The target was D-ribose pyranase from the Terrabacteria group.

Target sequence: MLRTGILHPELGAWLARLGHHDRLLISDAGYPMVPGAARIDLGFAPGRPGLLEVVEAVVAVLPLERVWVAAELPEQQPGFFRHLEALLPAGVPVERLADHETFKATAAGVPLMVRTGEFTPFANCLLECGVGF

Starting nanobody (VHH), numbered sequentially along the chain: QVQLQESGGGLVQAGGSLRLSCAASGTGGIFPGMGWYRQAPGKEREFVAAIGEFGSTEYADSVKGRFTISRDNAKNTVYLQMNSLKPEDTAVYYCAVRALDLRTGDITDYWGQGTQVTVSS

Folding the sequences together gives this model.
Amino acid sequence: MLRTGILHPELGAWLARLGHHDRLLISDAGYPMVPGAARIDLGFAPGRPGLLEVVEAVVAVLPLERVWVAAELPEQQPGFFRHLEALLPAGVPVERLADHETFKATAAGVPLMVRTGEFTPFANCLLECGVGF
Amino acid sequence: QVQLQESGGGLVQAGGSLRLSCAASGTGGIFPGMGWYRQAPGKEREFVAAIGEFGSTEYADSVKGRFTISRDNAKNTVYLQMNSLKPEDTAVYYCAVRALDLRTGDITDYWGQGTQVTVSS
């Protein structure tokens, strides 16, 4: 058993297996299923868990190379976006994909989708794993 | 501007315990991260522990199992419970706080002035 901040056994096991350049999607509650991806549904009630608390828990145990968001997020939810940026390790670039459709195309083929209970529009991020050591 | 007030250091025998606290005050922002670093004489400052806004924690390997970090979001205060202290834990401990100013969007890291912890053998 891991002694990390991730108590969910399937999520914990996935995060331990991801290597450099592997990607995962952390999505809002309404994000469509990604064919072929393992899916962990964390949402148990509207807004719960929020995306920000799930991201915080993941980045505490997962080294990051890069993060992507759809451009609508900073454009339409700027406070939410700044809060997301503040939770990320210093120096991790956050790239804005042209729109939500581009984000969905870019996220196709990820090995893991973690769906939250988040209701904020466009609150999705794609994470690329960095070097753990 | 954020101000940090550190307390709880001192002299303790090996095997003993101390609890550090650090209260953040100032602008009405959010504090996504709070934690401690330490610096022994002649050494570089090193990470000890951190806790996120939603309770996620990180620990340096050298303190895992002995130190516990916690926070009280209502008081914007972070605590470090240090148990089973060793002479190697002797250092100045610095509170570190990440702040997000919702008015400006600025993300800024603030450092305390430091609190001496001395562990005698």

All structures and changes in binding described here were predicted by computation, and none was measured.

## Variant 1: E53R

The CDR2 mutation E53R came out far behind the starting design in the prediction. The binder's E53 had made a side-chain hydrogen bond to target H83 and a backbone hydrogen bond to target E56. With arginine, the complex could not be modelled reliably, so its contacts were unknown. A longer, positively charged side chain was plausibly a poor partner for the histidine.

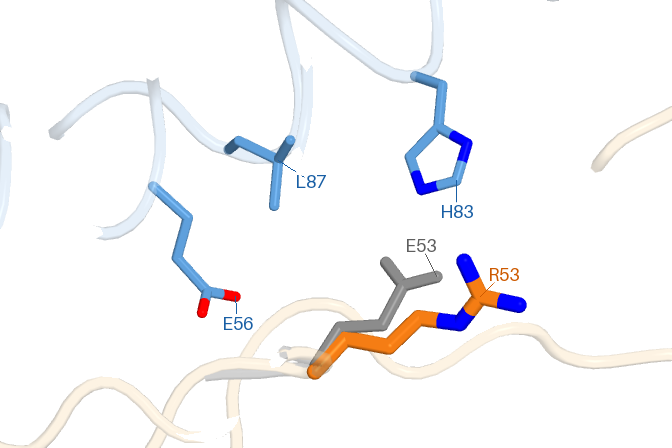
E53R laid onto the earlier design's pose, with the old side chain in gray, the new one in orange and target E56, H83 and L87 in blue. Each close-up shows one of several predicted models, with close polar atoms joined by dashes; the text counts only contacts that most of the models share.

## Variant 2: I107Y

With I107Y in CDR3, the prediction put the binder far behind the starting design. The isoleucine had rested against R82, E85 and A86 on a target helix. No dependable placement was found for the variant, and it could only be inferred that a long aromatic side chain fitted this patch poorly.

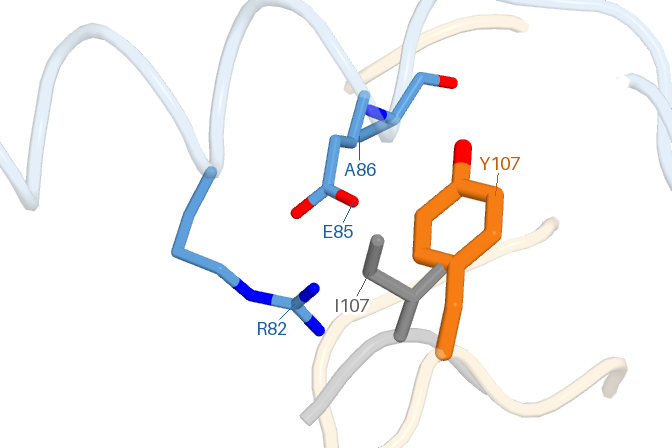
I107Y overlaid on the earlier design's pose, beside target R82, E85 and A86.

## Variant 3: E53I

E53I, in CDR2, came out behind the starting design. Isoleucine preserved the backbone hydrogen bond to target E56, but its nonpolar side chain could not bond to target H83. Binder F54 gained a contact with that histidine, apparently without making up the loss. Together with E53R, this suggested that a hydrogen-bond acceptor was useful at this position.

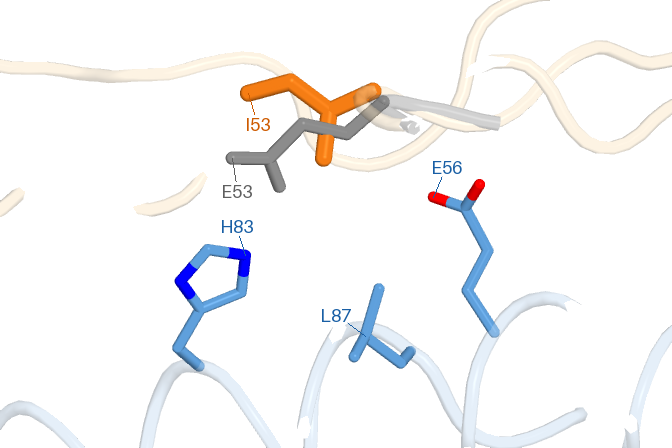
E53I with target residues E56, H83 and L87.

## Variant 4: G33Y

G33Y, in CDR1, came out ahead of the starting design in the prediction. Glycine had made no consistent contact with the target. The tyrosine lay against target E56 and L87 and formed a hydrogen bond to the L87 backbone, while binder E53 gained packing against target H83. The gain probably reflected a ring that could cover nonpolar surface while presenting a hydroxyl to the target's main chain. G33Y was carried forward.

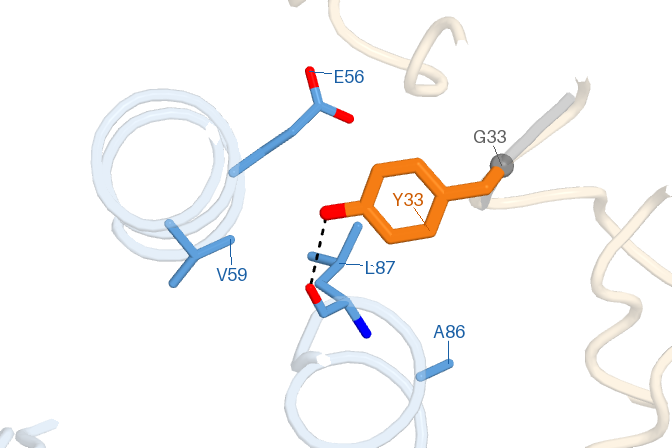
G33Y among target residues E56, V59, A86 and L87.

## Variant 5: R103V

The CDR3 mutation R103V finished about level with the best design so far and was not retained. Neither arginine nor valine engaged the target consistently, which probably explained why removing a positive charge here mattered so little.

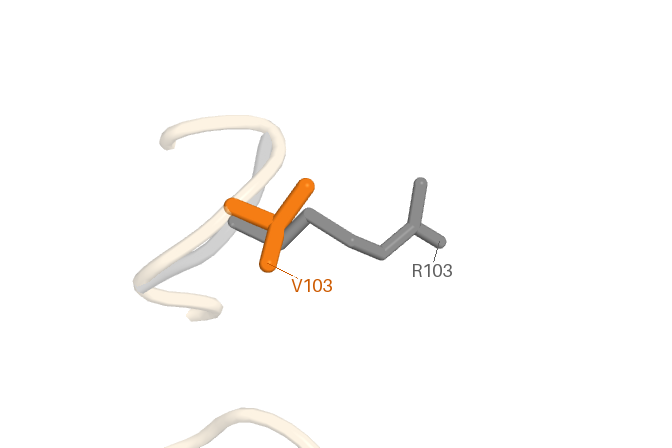
R103V, with no target residue near enough to be drawn.

## Variant 6: G55H

Introducing G55H into CDR2 left the prediction essentially unchanged, and glycine was kept. Both residues formed a hydrogen bond to target E56 through their backbone. Such a bond needs no particular side chain, and the imidazole added no contact of its own.

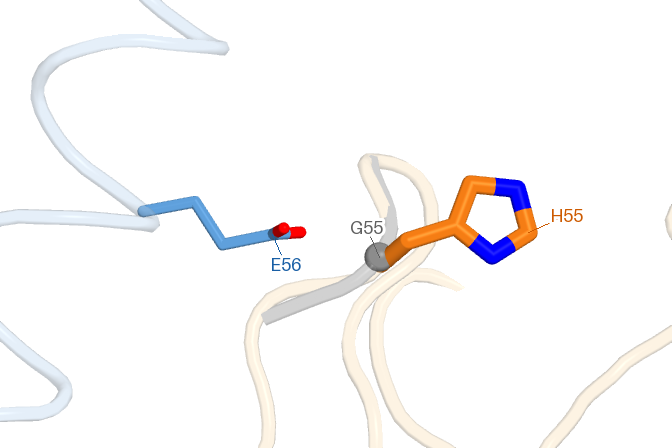
G55H next to target E56.

## Variant 7: S56L

S56L, in CDR2, fell far behind the best design so far. Serine had sat against target E56 and hydrogen-bonded to it through both backbone and side chain. Leucine kept the backbone bond and touched target G5, E56 and A57, but lost the side-chain bond. Broader packing appeared to be a poor substitute for a small hydroxyl paired with the target's carboxylate.

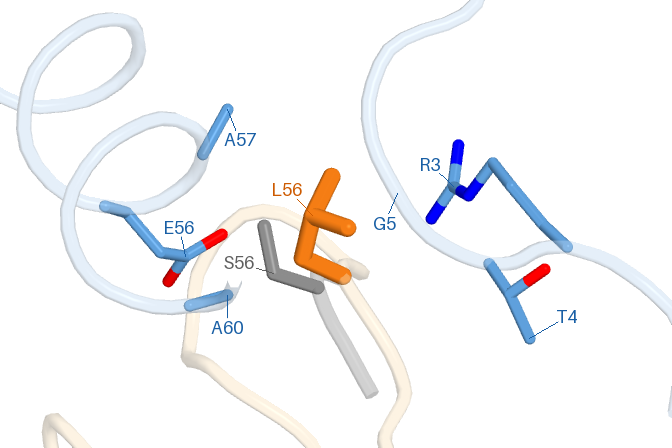
S56L with target R3, T4, G5, E56, A57 and A60.

## Variant 8: P32L

The prediction placed the CDR1 mutation P32L far behind the best design so far. Leucine touched target A86 as proline had, but the surrounding contacts changed. Binder Y33 lost both its packing and its hydrogen bond with target L87, and binder E53 no longer lay against target H83. In CDR3, L100 gained contact with target A86 and L102 formed a backbone hydrogen bond to target R82. Proline restricts the backbone, so it may have held CDR1 in a shape that positioned the neighbouring tyrosine.

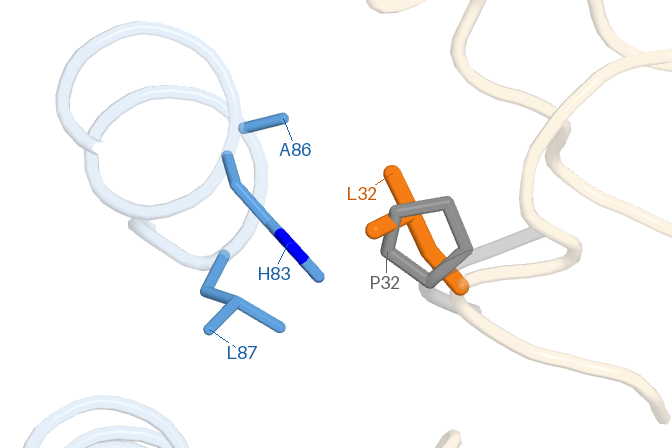
P32L beside target H83, A86 and L87.

## Variant 9: G105D

G105D, in CDR3, came out neither ahead of nor behind the best design so far. Aspartate maintained the backbone hydrogen bond to target R82 and added packing against it. Despite the opposite charges, no salt bridge was seen, and the extra contact brought no evident predicted benefit. The mutation was not kept.

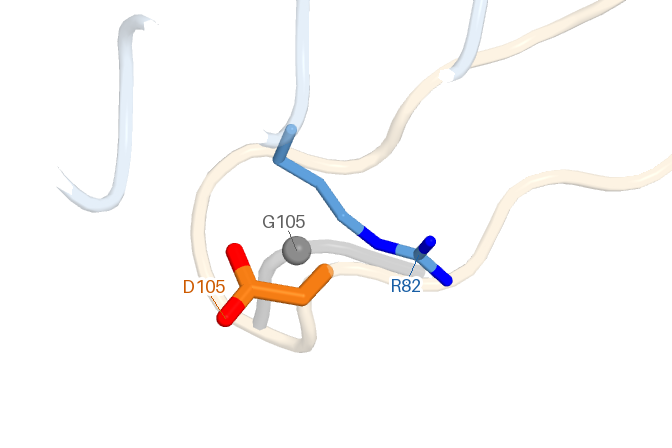
G105D alongside target R82.

## Variant 10: S56N

With S56N in CDR2, the variant came out far behind the best design so far. It had no reliably predicted arrangement on the target, so the fate of serine's hydrogen bonds to target E56 could not be followed. Asparagine can donate hydrogen bonds, yet it fared poorly, as leucine had. The position therefore seemed to depend on serine's small size and hydroxyl geometry, with polarity alone being insufficient.

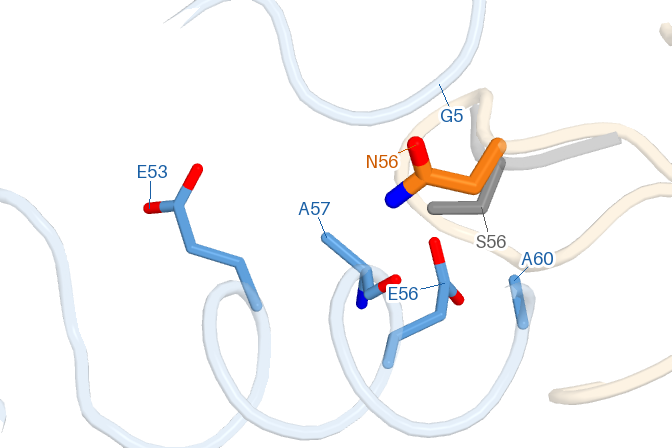
S56N superimposed on the earlier design's pose, with target G5, E53, E56, A57 and A60.

## Variant 11: L100I

The CDR3 mutation L100I ended up behind the best design so far in the prediction. Leucine had contacted target R82 and H83, whereas isoleucine contacted H83 and A86. The two side chains share size and hydrophobicity but branch at different carbons. Branching nearer the backbone may have cost this position a useful contact with target R82.

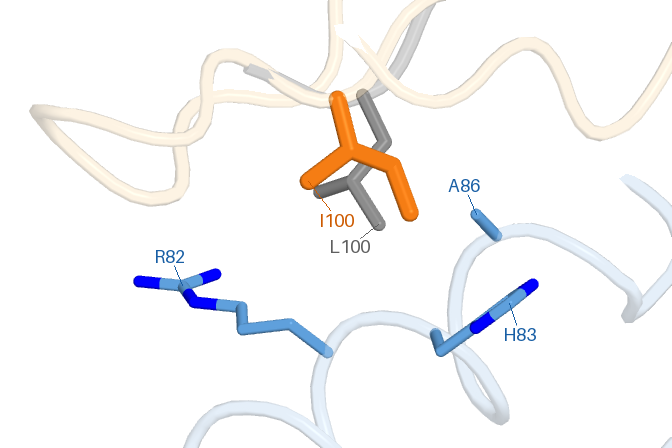
L100I near target R82, H83 and A86.

## Variant 12: I30V

I30V, in CDR1, was roughly even with the best design so far and was not carried forward. Isoleucine had leaned on target H83, which the shorter valine only grazed. That contact seemed to contribute little to predicted binding.

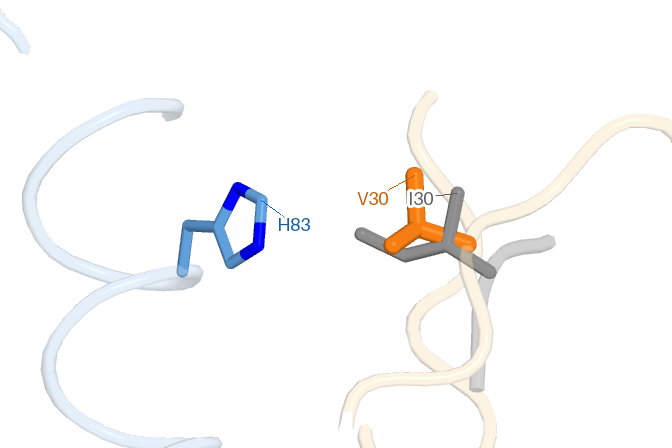
I30V and target H83.

## Variant 13: E58N

The CDR2 mutation E58N moved the binder ahead of the best design so far in the prediction. Glutamate had simply rested against target A60. Asparagine kept that contact and added a hydrogen bond to the A60 backbone. Unlike a carboxylate, an amide can donate to a main-chain carbonyl, which offered a likely explanation. Removing a negative charge near an acidic target helix may also have helped. E58N was carried forward together with G33Y.

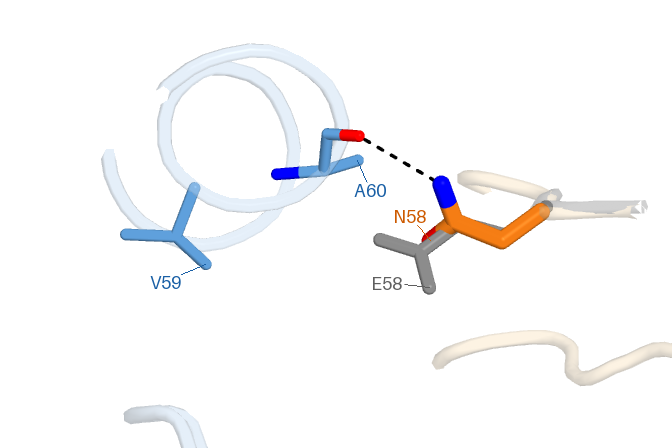
E58N beside target V59 and A60.

## Variant 14: G55Y

G55Y, in CDR2, came out on a par with the best design so far and was not adopted. The backbone hydrogen bond to target E56 persisted, and the ring found no partner. As with histidine, the position accepted a large side chain without gaining from it, consistent with a role played by the main chain.

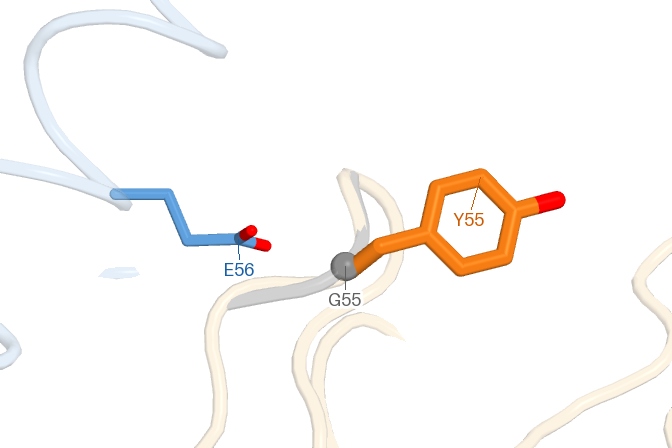
G55Y with target E56.

## Variant 15: Y33G

Y33G, which restored the original CDR1 residue, came out behind the best design so far. It removed the tyrosine's packing against target L87 and its hydrogen bond to that residue's backbone. Binder F54 picked up contact with L87, but apparently did not compensate. The tyrosine thus still contributed to predicted binding in the presence of N58, and it was kept.

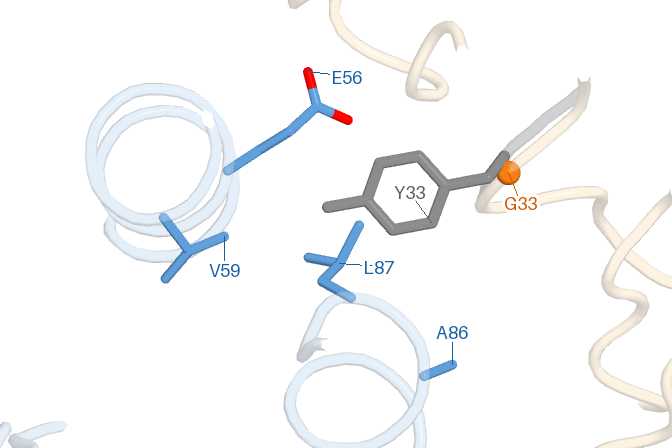
Y33G with target residues E56, V59, A86 and L87.

## Variant 16: D106S

The prediction hardly distinguished D106S, in CDR3, from the best design so far. Aspartate and serine each only brushed target R82, suggesting that the negative charge had done little for the interface despite the nearby arginine. Aspartate remained in place.

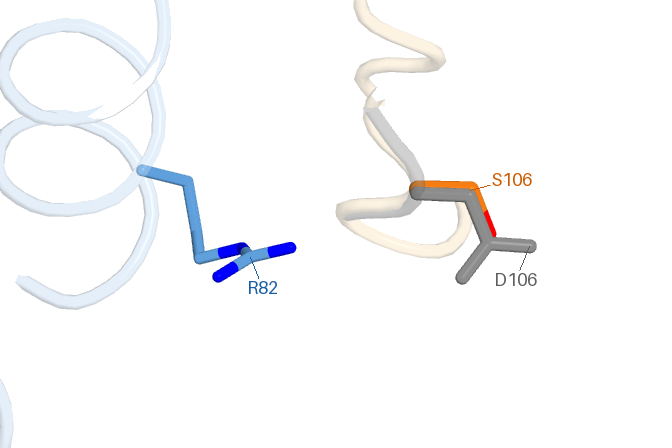
D106S near target R82.

## Variant 17: F54S

F54S, in CDR2, came out behind the best design so far in the prediction. The phenylalanine had spread across L52, E53 and E56 of the target. Serine retained the backbone hydrogen bond to target E56, but its packing was limited to target E53. The binder's own E53 also now lay close to the similarly charged target E56. Both the lost nonpolar coverage and repulsion between these carboxylates may have contributed.

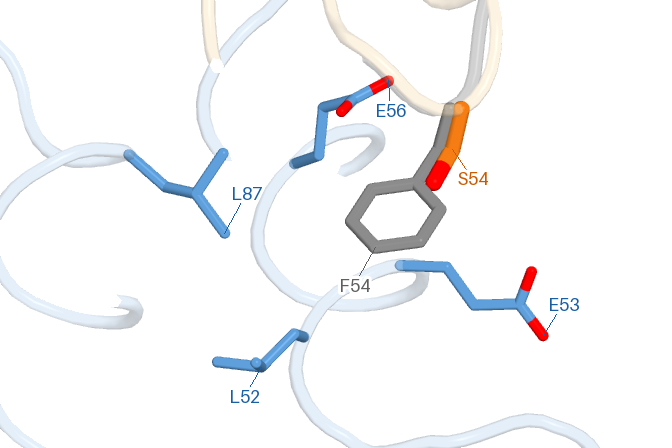
F54S among target L52, E53, E56 and L87.

## Variant 18: F54R

At the same CDR2 position, F54R landed far behind the best design so far. Arginine lay against target E53 and E56 and kept the backbone hydrogen bond, but it lost target L52 and formed no salt bridge with either glutamate. Binder E53 again approached target E56 and also lost its packing against target H83, while binder N58 lost its hydrogen bond to the target A60 backbone. Both replacements pointed to a role for the hydrophobic ring, and the wider disturbance may explain why arginine cost more than serine.

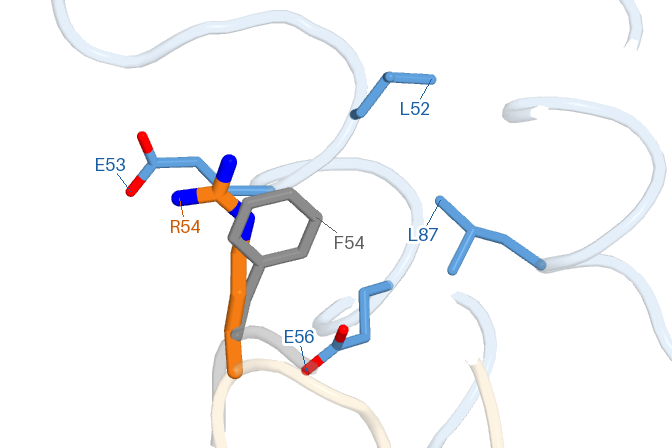
F54R with target residues L52, E53, E56 and L87.

## Final design

The best design overall combined G33Y and E58N. It came out far ahead of the starting nanobody in the prediction, and its interface was modelled with confidence.

Final sequence: QVQLQESGGGLVQAGGSLRLSCAASGTGGIFPYMGWYRQAPGKEREFVAAIGEFGSTNYADSVKGRFTISRDNAKNTVYLQMNSLKPEDTAVYYCAVRALDLRTGDITDYWGQGTQVTVSS

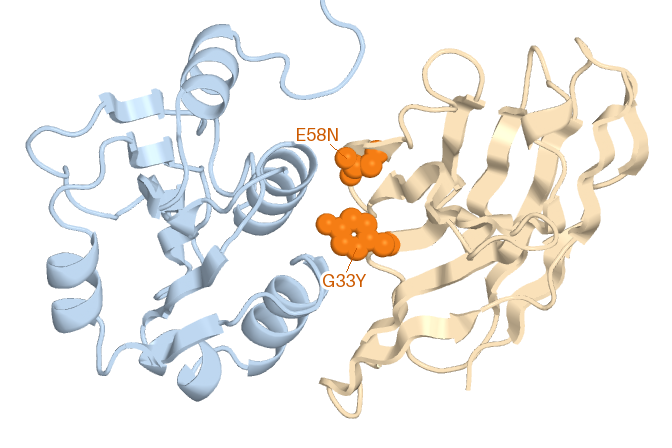
The whole final complex, with the target in pale blue, the binder in pale orange and the side chains changed by G33Y and E58N as orange spheres.

## What the predictions favored

Along the target helix bearing L52 to A60, the predictions favored a CDR2 whose backbone at positions 53 to 56 hydrogen-bonded to target E56. The preferred binder side chains were a small serine hydroxyl at 56 for that same glutamate, a phenylalanine at 54 reaching target L52, and an asparagine at 58 bonding to the target A60 backbone.

Across target R82 to L88, they favored a binder with glutamate at 53 to bond to H83, tyrosine at 33 to cover L87 and bond to its backbone, and proline at 32. Leucine at 100 and isoleucine at 107 supplied aliphatic packing that seemed sensitive to shape. Binder R98 hydrogen-bonded to the backbone of target A86 and L88, although it was never varied. The mutations tried at binder positions 30, 55, 103, 105 and 106 made little difference.

The changes to avoid in the binder, according to the predictions, were enlarging S56, replacing P32, removing the rings at 33 or 54, giving up the glutamate at 53 and reshaping the side chains at 100 or 107. Arginine at 53 or 54 was strongly disfavored, even with acidic target residues close by.